Scientist: The target is endoribonuclease YbeY: MSVDVTNETQWVIDPKVFSDLGIWVLDQMRVSTQSDLTIMFVDPDPIAELHMRWMNLEGPTDVMSFPMDELRPGDGKTVMEGVLGDIVICPWVAAQQAAAAGHSTMQEMLLLTIHGILHLLGYDHVTPEQERQMFGLQRQLLLTFFALRHDANVQATLPAGTPDALALYDAAHGAGRDLDSK

The starting minibinder is: MSSYYNMYGRLKRYFKVTLTNEEGKERAAFFATPGEKPNEAVMETMLEPIVKKYNLEGWKRELKEL

The predicted pose of the binder on its target:
């Protein structure tokens, strides 16, 4: 398996959605789907979680990328292959950011995964033009991924007694206001 | 002010953490944050599985905004 998904959290996360996303993005970027990528979900430790609750989440990270081979996208008929590296996502932070932004935790985590992959492939945002290009590509990849995969029931589930953030994703995303508005 | 900022990914700030051993070998981790520099405890929690996987215990961290 070229894309490994590891969940070290109590969130219920469908690893197939993220492995499928990873494979999809690699293919679109002309990188061999035999290339190695690891996506990890982690929780903050309990003390850090308490501090984030009481000190506002304006400082936490929701995604980290750790590149290995410094791969770049292929071009023309060239398909690159190698070890991309690791992406680490904190679902707890992603859920707080998604709620603040008015979209689902799943949508946020998918965006963070795409962003991490593009970073592993050397995309940069040093200039405003590079920023617009990277953003446009992230949006295109996410929206196309959803359109191709009819099943929007992919979820991450919080521990027992916590609202299902991914079920809320379909309600907010189904309105289309954040993704489909002009 | 618009929800479009979250869709752009650039409402977030991006940081590079360079990990360096005593021999000068460098590895890099790239973090996204929702508007402030990383909380150190959260950053270390996210680095922990990487440090274990690649045997980077004791490597120095240097944080730089991109």
């Amino acid at each position: 398996m070229s894309v490994d998904v590891t969940n070290e959290t109590q969130w219920v996360i469908d690893p197939k959605v993220f492995s499928d996303l990873g494979i999809w993005v690699l293919d679109q970027m002309r990188v061999s789907t035999q290339s190695d990528l690891t996506i990890m979900f982690v929780d903050p430790d309990p003390i850090a979680e308490l501090h984030m609750r009481w000190m506002n989440l304006e400082g936490p990270t929701d995604v980290m990328s750790f590149p290995m081979d410094e791969l770049r996208p292929g071009d023309g008929k060239t398909v690159m292959e190698g070890v991309l590296g690791d992406i680490v996502i904190c679902p707890w932070v992603a859920a707080q950011q998604a709620a603040a932004a008015g979209h689902s935790t799943m949508q946020e985590m998918l965006l963070l995964t795409i962003h991490g992959i593009l970073h592993l492939l050397g995309y940069d945002h040093v200039t405003p033009e590079q920023e617009r290009q990277m953003f446009g590509l992230q949006r295109q990849l996410l929206l196309t991924f959803f359109a191709l995969r009819h099943d929007a029931n992919v979820q991450a589930t919080l521990p027992a007694g916590t609202p299902d953030a991914l079920a809320l994703y379909d309600a907010a995303h189904g309105a289309g206001r954040d993704l489909d508005s002009k | 002010m618009s929800s479009y900022y979250n869709m752009y990914g650039r409402l977030k700030r991006y940081f590079k953490v360079t990990l360096t051993n005593e021999e000068g070998k460098e590895r890099a981790a790239f973090f996204a944050t929702p508007g402030e520099k990383p909380n150190e405890a959260v950053m270390e929690t996210m680095l922990e599985p990487i440090v274990k996987k690649y045997n980077l215990e004791g490597w120095k961290r240097e944080l730089k905004e991109l």

All structures and outcomes here are computed, not measured. Does mutating the binder with F31I and V42S compromise predicted binding?

Colleague: No, it improves, making this candidate the incumbent. On the binder's third strand, I31 keeps phenylalanine's packing against target T61 and M64. In the helix, S42 trades valine's contact with target M52 for a hydrogen bond to the T61 backbone. That may anchor the helix, though either mutation could be responsible.

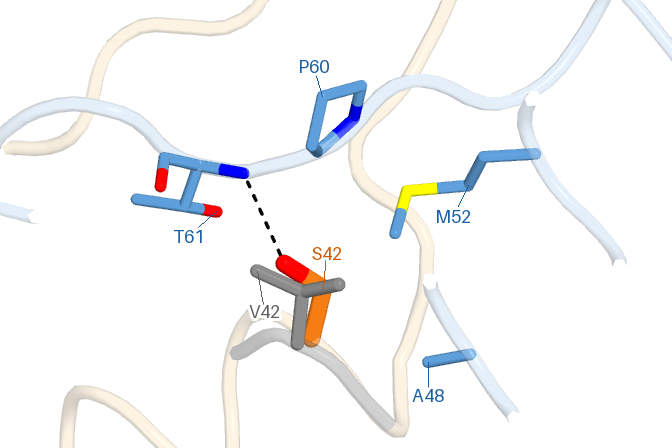
V42S near target M52 and T61, with the old side chain gray, the new one orange and target residues blue. The close-ups each come from a single predicted structure, whose polar contacts are dashed; a bond that most other predictions lack is treated as absent in the text.

Scientist: Is predicted binding preserved with P38D?

Colleague: No, it falls sharply, and no reliable pose emerges. This loop proline only grazes target G59 and T61, so contacts don't explain the loss. Its rigidity may shape the loop.

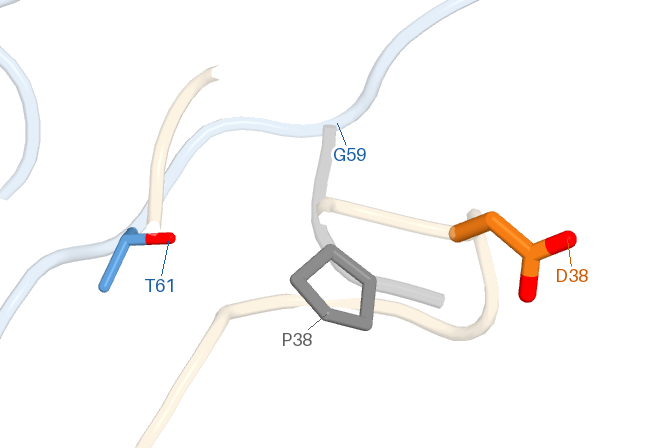
P38D beside target G59 and T61.

Scientist: Does Y5R with M46Q retain, exceed or fall short of the incumbent's predicted binding?

Colleague: It falls far short, with no dependable placement. Y5, on the first strand, has no consistent target contact, whereas helix residue M46 nestles among target V63, M64, V88 and I89. A polar amide probably suits that greasy pocket poorly, though Y5R may contribute.

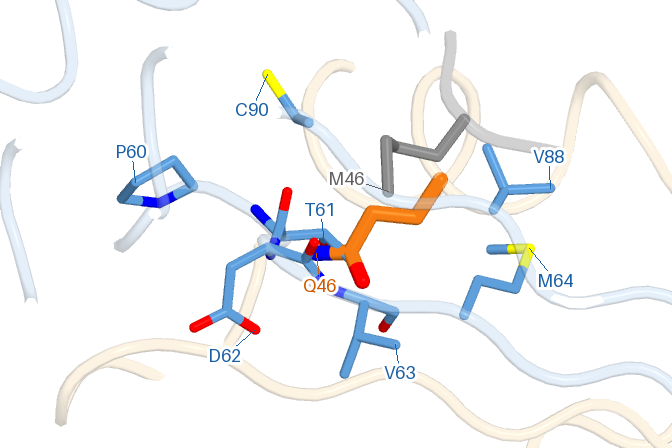
M46Q, overlaid on the earlier pose, among target V63, M64 and V88.

Scientist: Does L56K compromise binding?

Colleague: Yes, severely in the prediction, which leaves the pose uncertain. L56, in the loop after the helix, rests against target F66. A charged lysine may be a poor cover for that ring.

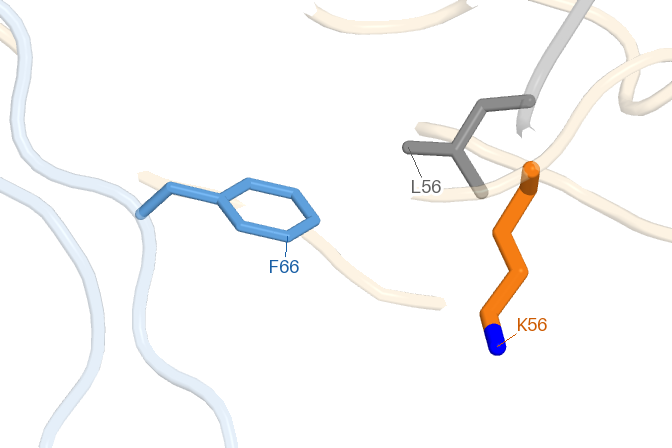
L56K, overlaid on the earlier pose, beside target F66.

Scientist: Is binding preserved with R10Q and F30Y?

Colleague: It is predicted to improve, so both carry forward. On the second strand, R10 hardly reaches the target, while Q10 hydrogen-bonds to the target's Q97 backbone and touches A101. Y30 keeps the backbone pairing with target S65 and packing on P67, but loses H119. Glutamine's new contacts are a plausible cause, though not an isolated one.

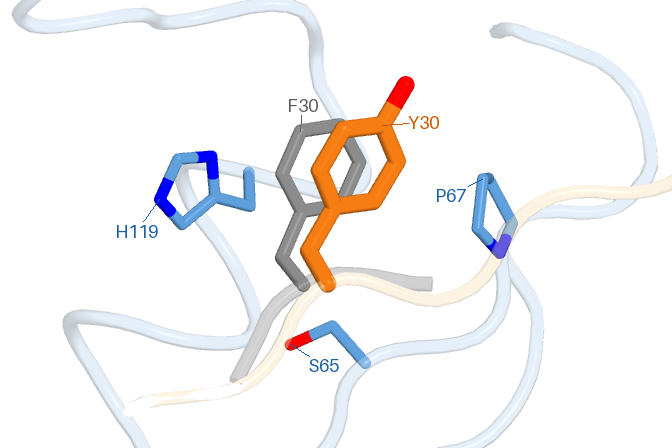
F30Y with target S65, P67 and H119.

Scientist: Where does A29T with S42M stand against the incumbent?

Colleague: Far below it in predicted binding, without a credible pose. Strand residue A29 lies against target M64, where branching might crowd the fit. Methionine also removes the hydroxyl that binder S42 offers to the target's T61 backbone.

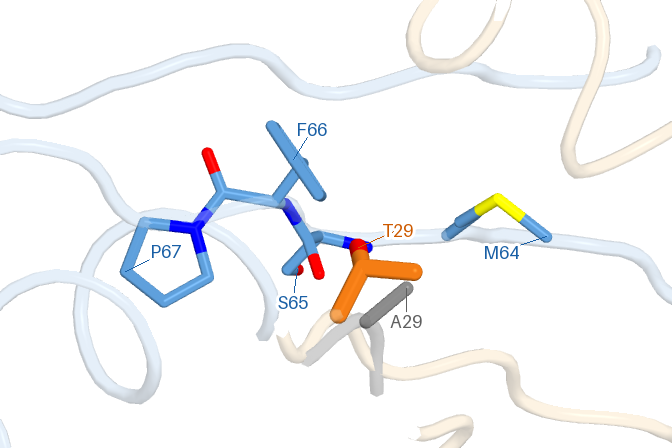
A29T, overlaid on the earlier pose, near target M64, S65 and F66.

Scientist: Do N39E and L47F compromise binding?

Colleague: Yes, modelled binding drops. Loop residue 39 keeps its backbone bond to target G59, but loses its hydrogen bond to E58 and brings negative charge near target D45, perhaps causing repulsion. In the helix, F47 touches target M64 just as leucine does.

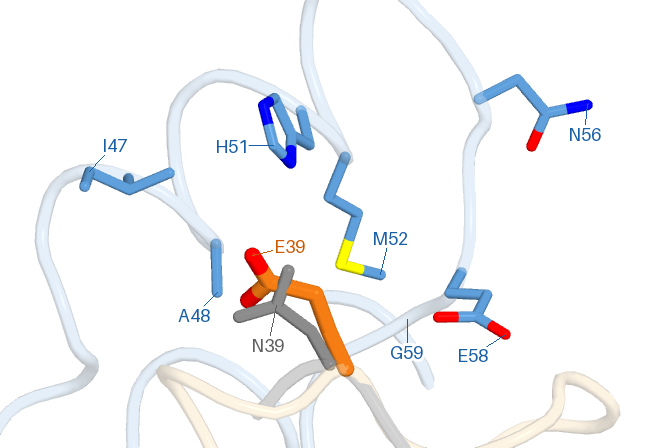
N39E near target A48, M52, E58 and G59.

Scientist: Is predicted binding preserved with A29S and S42A?

Colleague: No, it is greatly reduced. S29 still contacts target M64 and adds a hydrogen bond to the S65 backbone. A42 touches target M52 but cannot make serine's bond to T61. That hydroxyl may matter, although position 29 again changes alongside it.

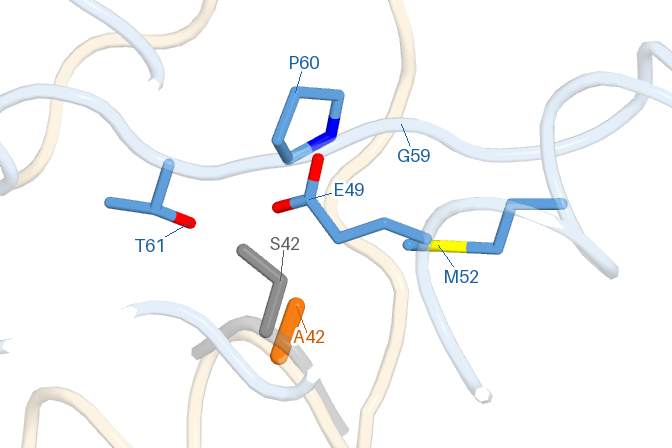
S42A near target M52, P60 and T61.

Scientist: Does Y14N retain, exceed or fall short of the incumbent's binding?

Colleague: It roughly retains it in the model, so the incumbent stays. On the second strand, tyrosine packs against target H115, H125 and F135, while asparagine hydrogen-bonds to H115. The aromatic ring seems dispensable when a polar contact replaces it.

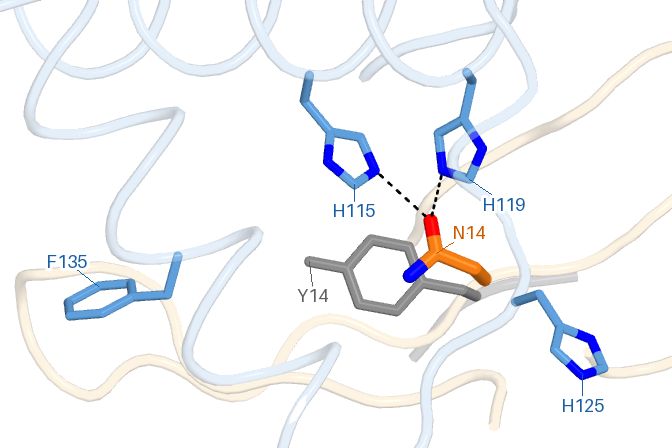
Y14N with target H115, H125 and F135.

Scientist: Does K37R compromise predicted binding?

Colleague: No, it about matches the incumbent and isn't adopted. Both loop residues bond to target G59 through the backbone, which presumably makes this conservative swap unimportant.

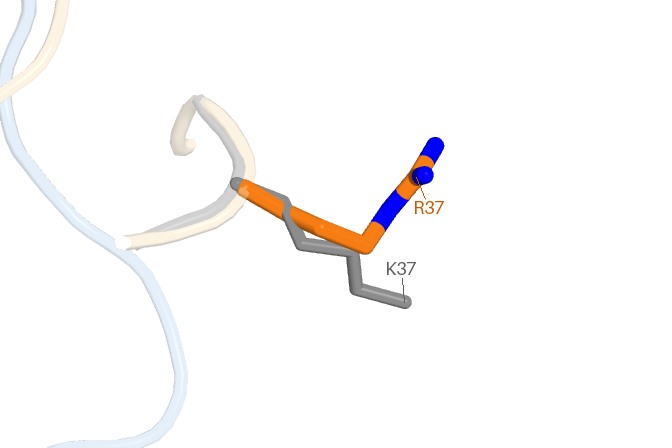
K37R, with no target residue close enough to draw.

Scientist: Is binding preserved with I31F and P38F?

Colleague: No, it is predicted to weaken. F31 contacts target T61 and M64 as isoleucine does, and F38 only brushes E58 and G59. Nearby, binder T33 and E36 lose packing on that target loop, consistent with the proline holding the binder's loop in shape, though the reversion at 31 could also matter.

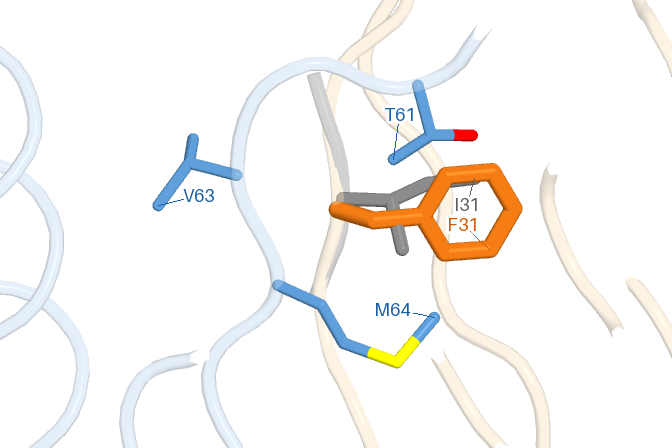
I31F against target T61, V63 and M64.

Scientist: How does Y14L with E36H compare?

Colleague: It falls short in predicted binding. L14 exchanges tyrosine's contacts for packing on target H119, and cannot hydrogen-bond as asparagine does. Loop residue H36 gains a bond to the target's P60 backbone, but binder T33 and P34 lose contact with P60. Either trade could be costly.

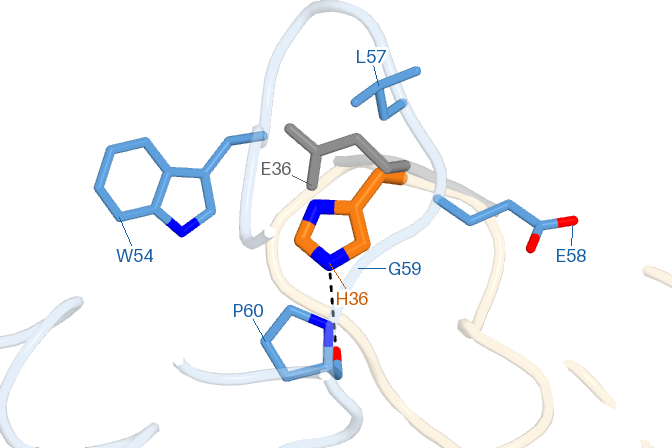
E36H near target E58, G59 and P60.

Scientist: Do Q10R and S42V compromise binding?

Colleague: Yes, the predicted loss is large. Both restore starting residues. R10 has no lasting target contact, and V42 touches target P44 instead of bonding to T61. Two hydrogen bonds to the target backbone vanish, suggesting that at least one of these polar side chains is valuable.

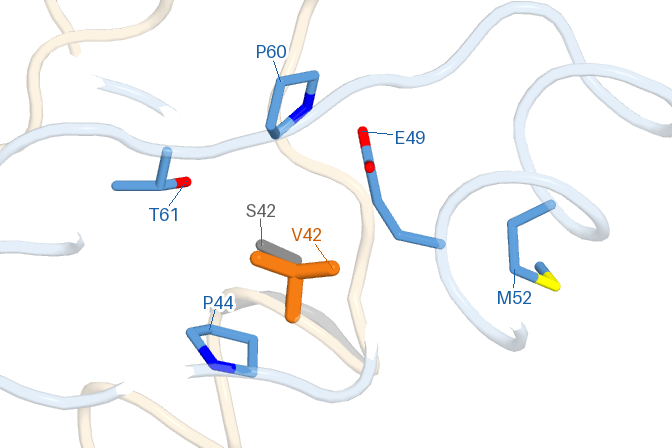
S42V near target P44, P60 and T61.

Scientist: Is predicted binding preserved with M43F and Y54D?

Colleague: No, it drops steeply. Helix position 43 scarcely meets the target either way. Y54, however, lies against target F66 and M68 and hydrogen-bonds to D86. Aspartate gives all that up and sets like charges together, making it the likelier culprit.

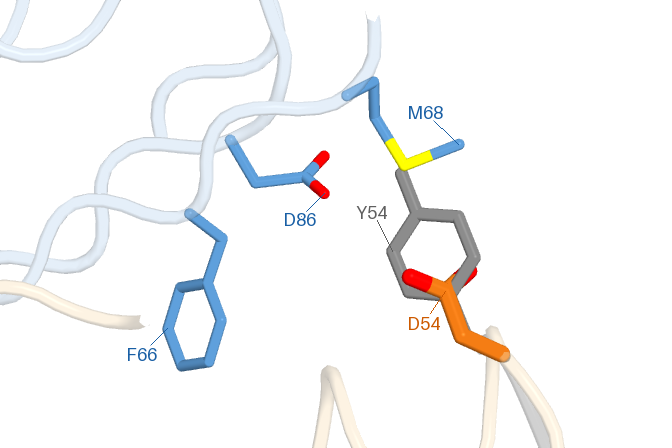
Y54D with target F66, M68 and D86.

Scientist: Does R27E with M46L retain, exceed or fall short of the incumbent's binding?

Colleague: It is expected to fall short. On the third strand, E27 still touches target F66 but loses arginine's bond to the P67 backbone. L46 stays in the hydrophobic pocket yet no longer reaches target I89 or C90, so methionine's length may help.

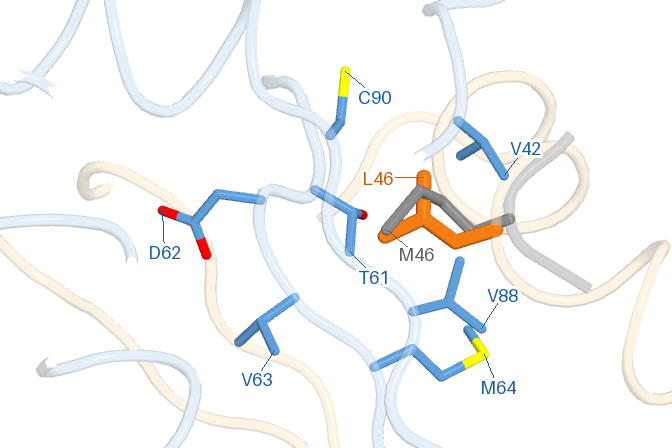
M46L among target V63, M64, V88 and C90.

Scientist: Does A32D compromise binding?

Colleague: No, predicted binding improves, and this becomes the incumbent. D32 keeps the strand's backbone bonds to target D62 and V63, while adding packing on V63 and a hydrogen bond to H115. Carboxylates partner histidines well, which may explain the gain. Binder Y14 also shifts to bond with target H119 and D124, while binder K12 loses its salt bridge to E108.

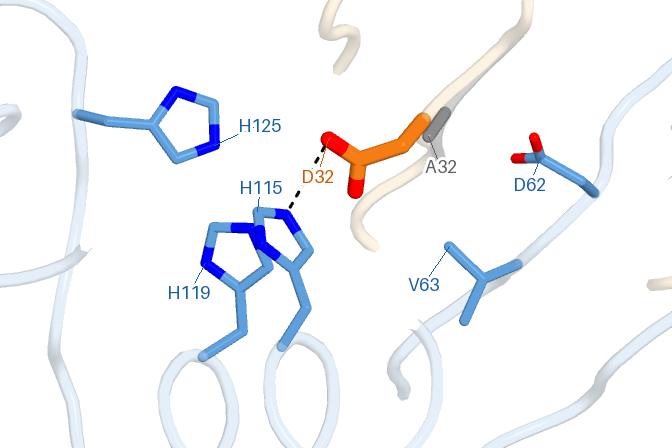
A32D near target D62, V63 and H115.

Scientist: Is binding preserved with Y14R and T45A?

Colleague: Preserved and improved, by prediction, so both are kept. R14 holds the hydrogen bond to target H119 but drops tyrosine's contacts with D124, H125 and V126. In the helix, A45 touches target P44 instead of D45. Binder E36 gains a salt bridge to target R53, and binder N39 bonds to E49 rather than E58. The benefit may therefore be indirect, and neither mutation can be singled out.

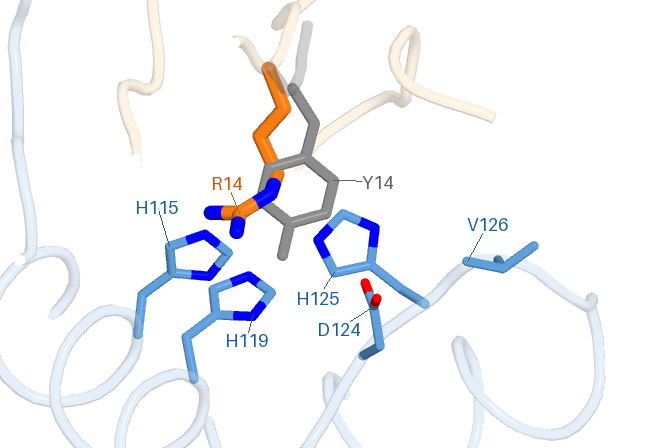
Y14R near target H119, D124 and H125.

Scientist: Where does A45W with M46D stand against the incumbent?

Colleague: Far short in predicted binding. W45 adds contacts along target residues D43 to P46, but D46 keeps only target T61, abandoning M64, V88, I89 and C90. Putting a charge at that hydrophobic pocket probably outweighs anything tryptophan adds.

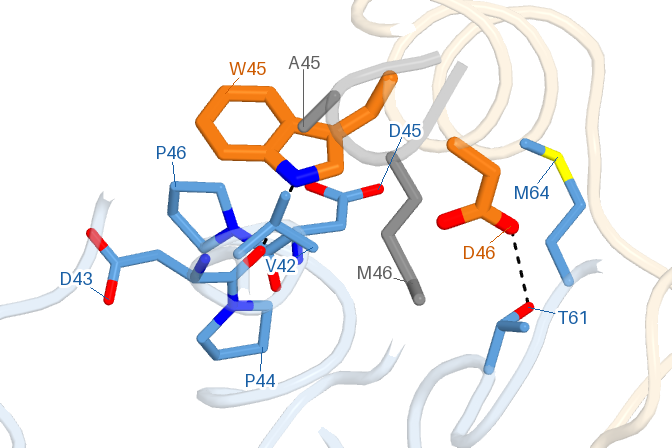
M46D and A45W near target P44, D45, T61 and M64.

Scientist: Which design is best overall?

Colleague: The one carrying R10Q, Y14R, F30Y, F31I, A32D, V42S and T45A, with a confidently modelled interface and far better predicted binding than the start: MSSYYNMYGQLKRRFKVTLTNEEGKERAAYIDTPGEKPNEASMEAMLEPIVKKYNLEGWKRELKEL

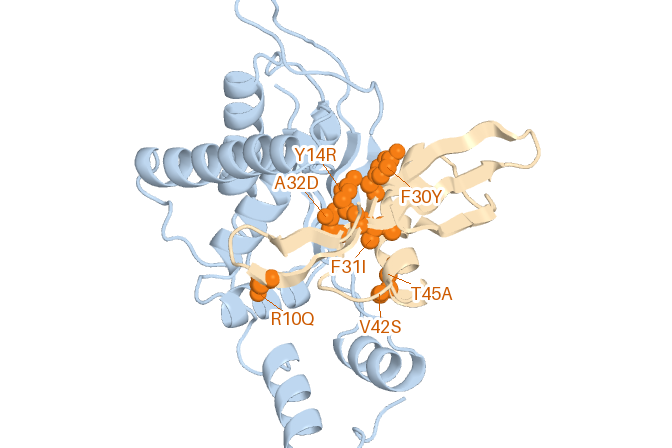
The final complex, with the target pale blue, the binder pale orange and side chains that differ from the start as orange spheres.

Scientist: What does this target want from a binder?

Colleague: The predictions favor a strand whose residues 30 and 32 pair with the target backbone at D62, V63 and S65, with aspartate at 32 reaching target H115. Beside it, they favor hydrophobic packing: binder A29 and I31 on target M64, M46 in the pocket around V88, and Y54 and L56 on F66.

Around that core, the better candidates carry hydrogen-bonding side chains: glutamine at 10 for the target's Q97 backbone, a polar residue at 14 for its histidines, and serine at 42, which ends up bonding to target E49. Support for 10 and 42 comes only from paired mutations.

The predictions argue against replacing binder P38, putting polar or charged residues at 46, or placing lysine at 56. Acids at 39 and 54, near the target's own carboxylates, also look unfavorable.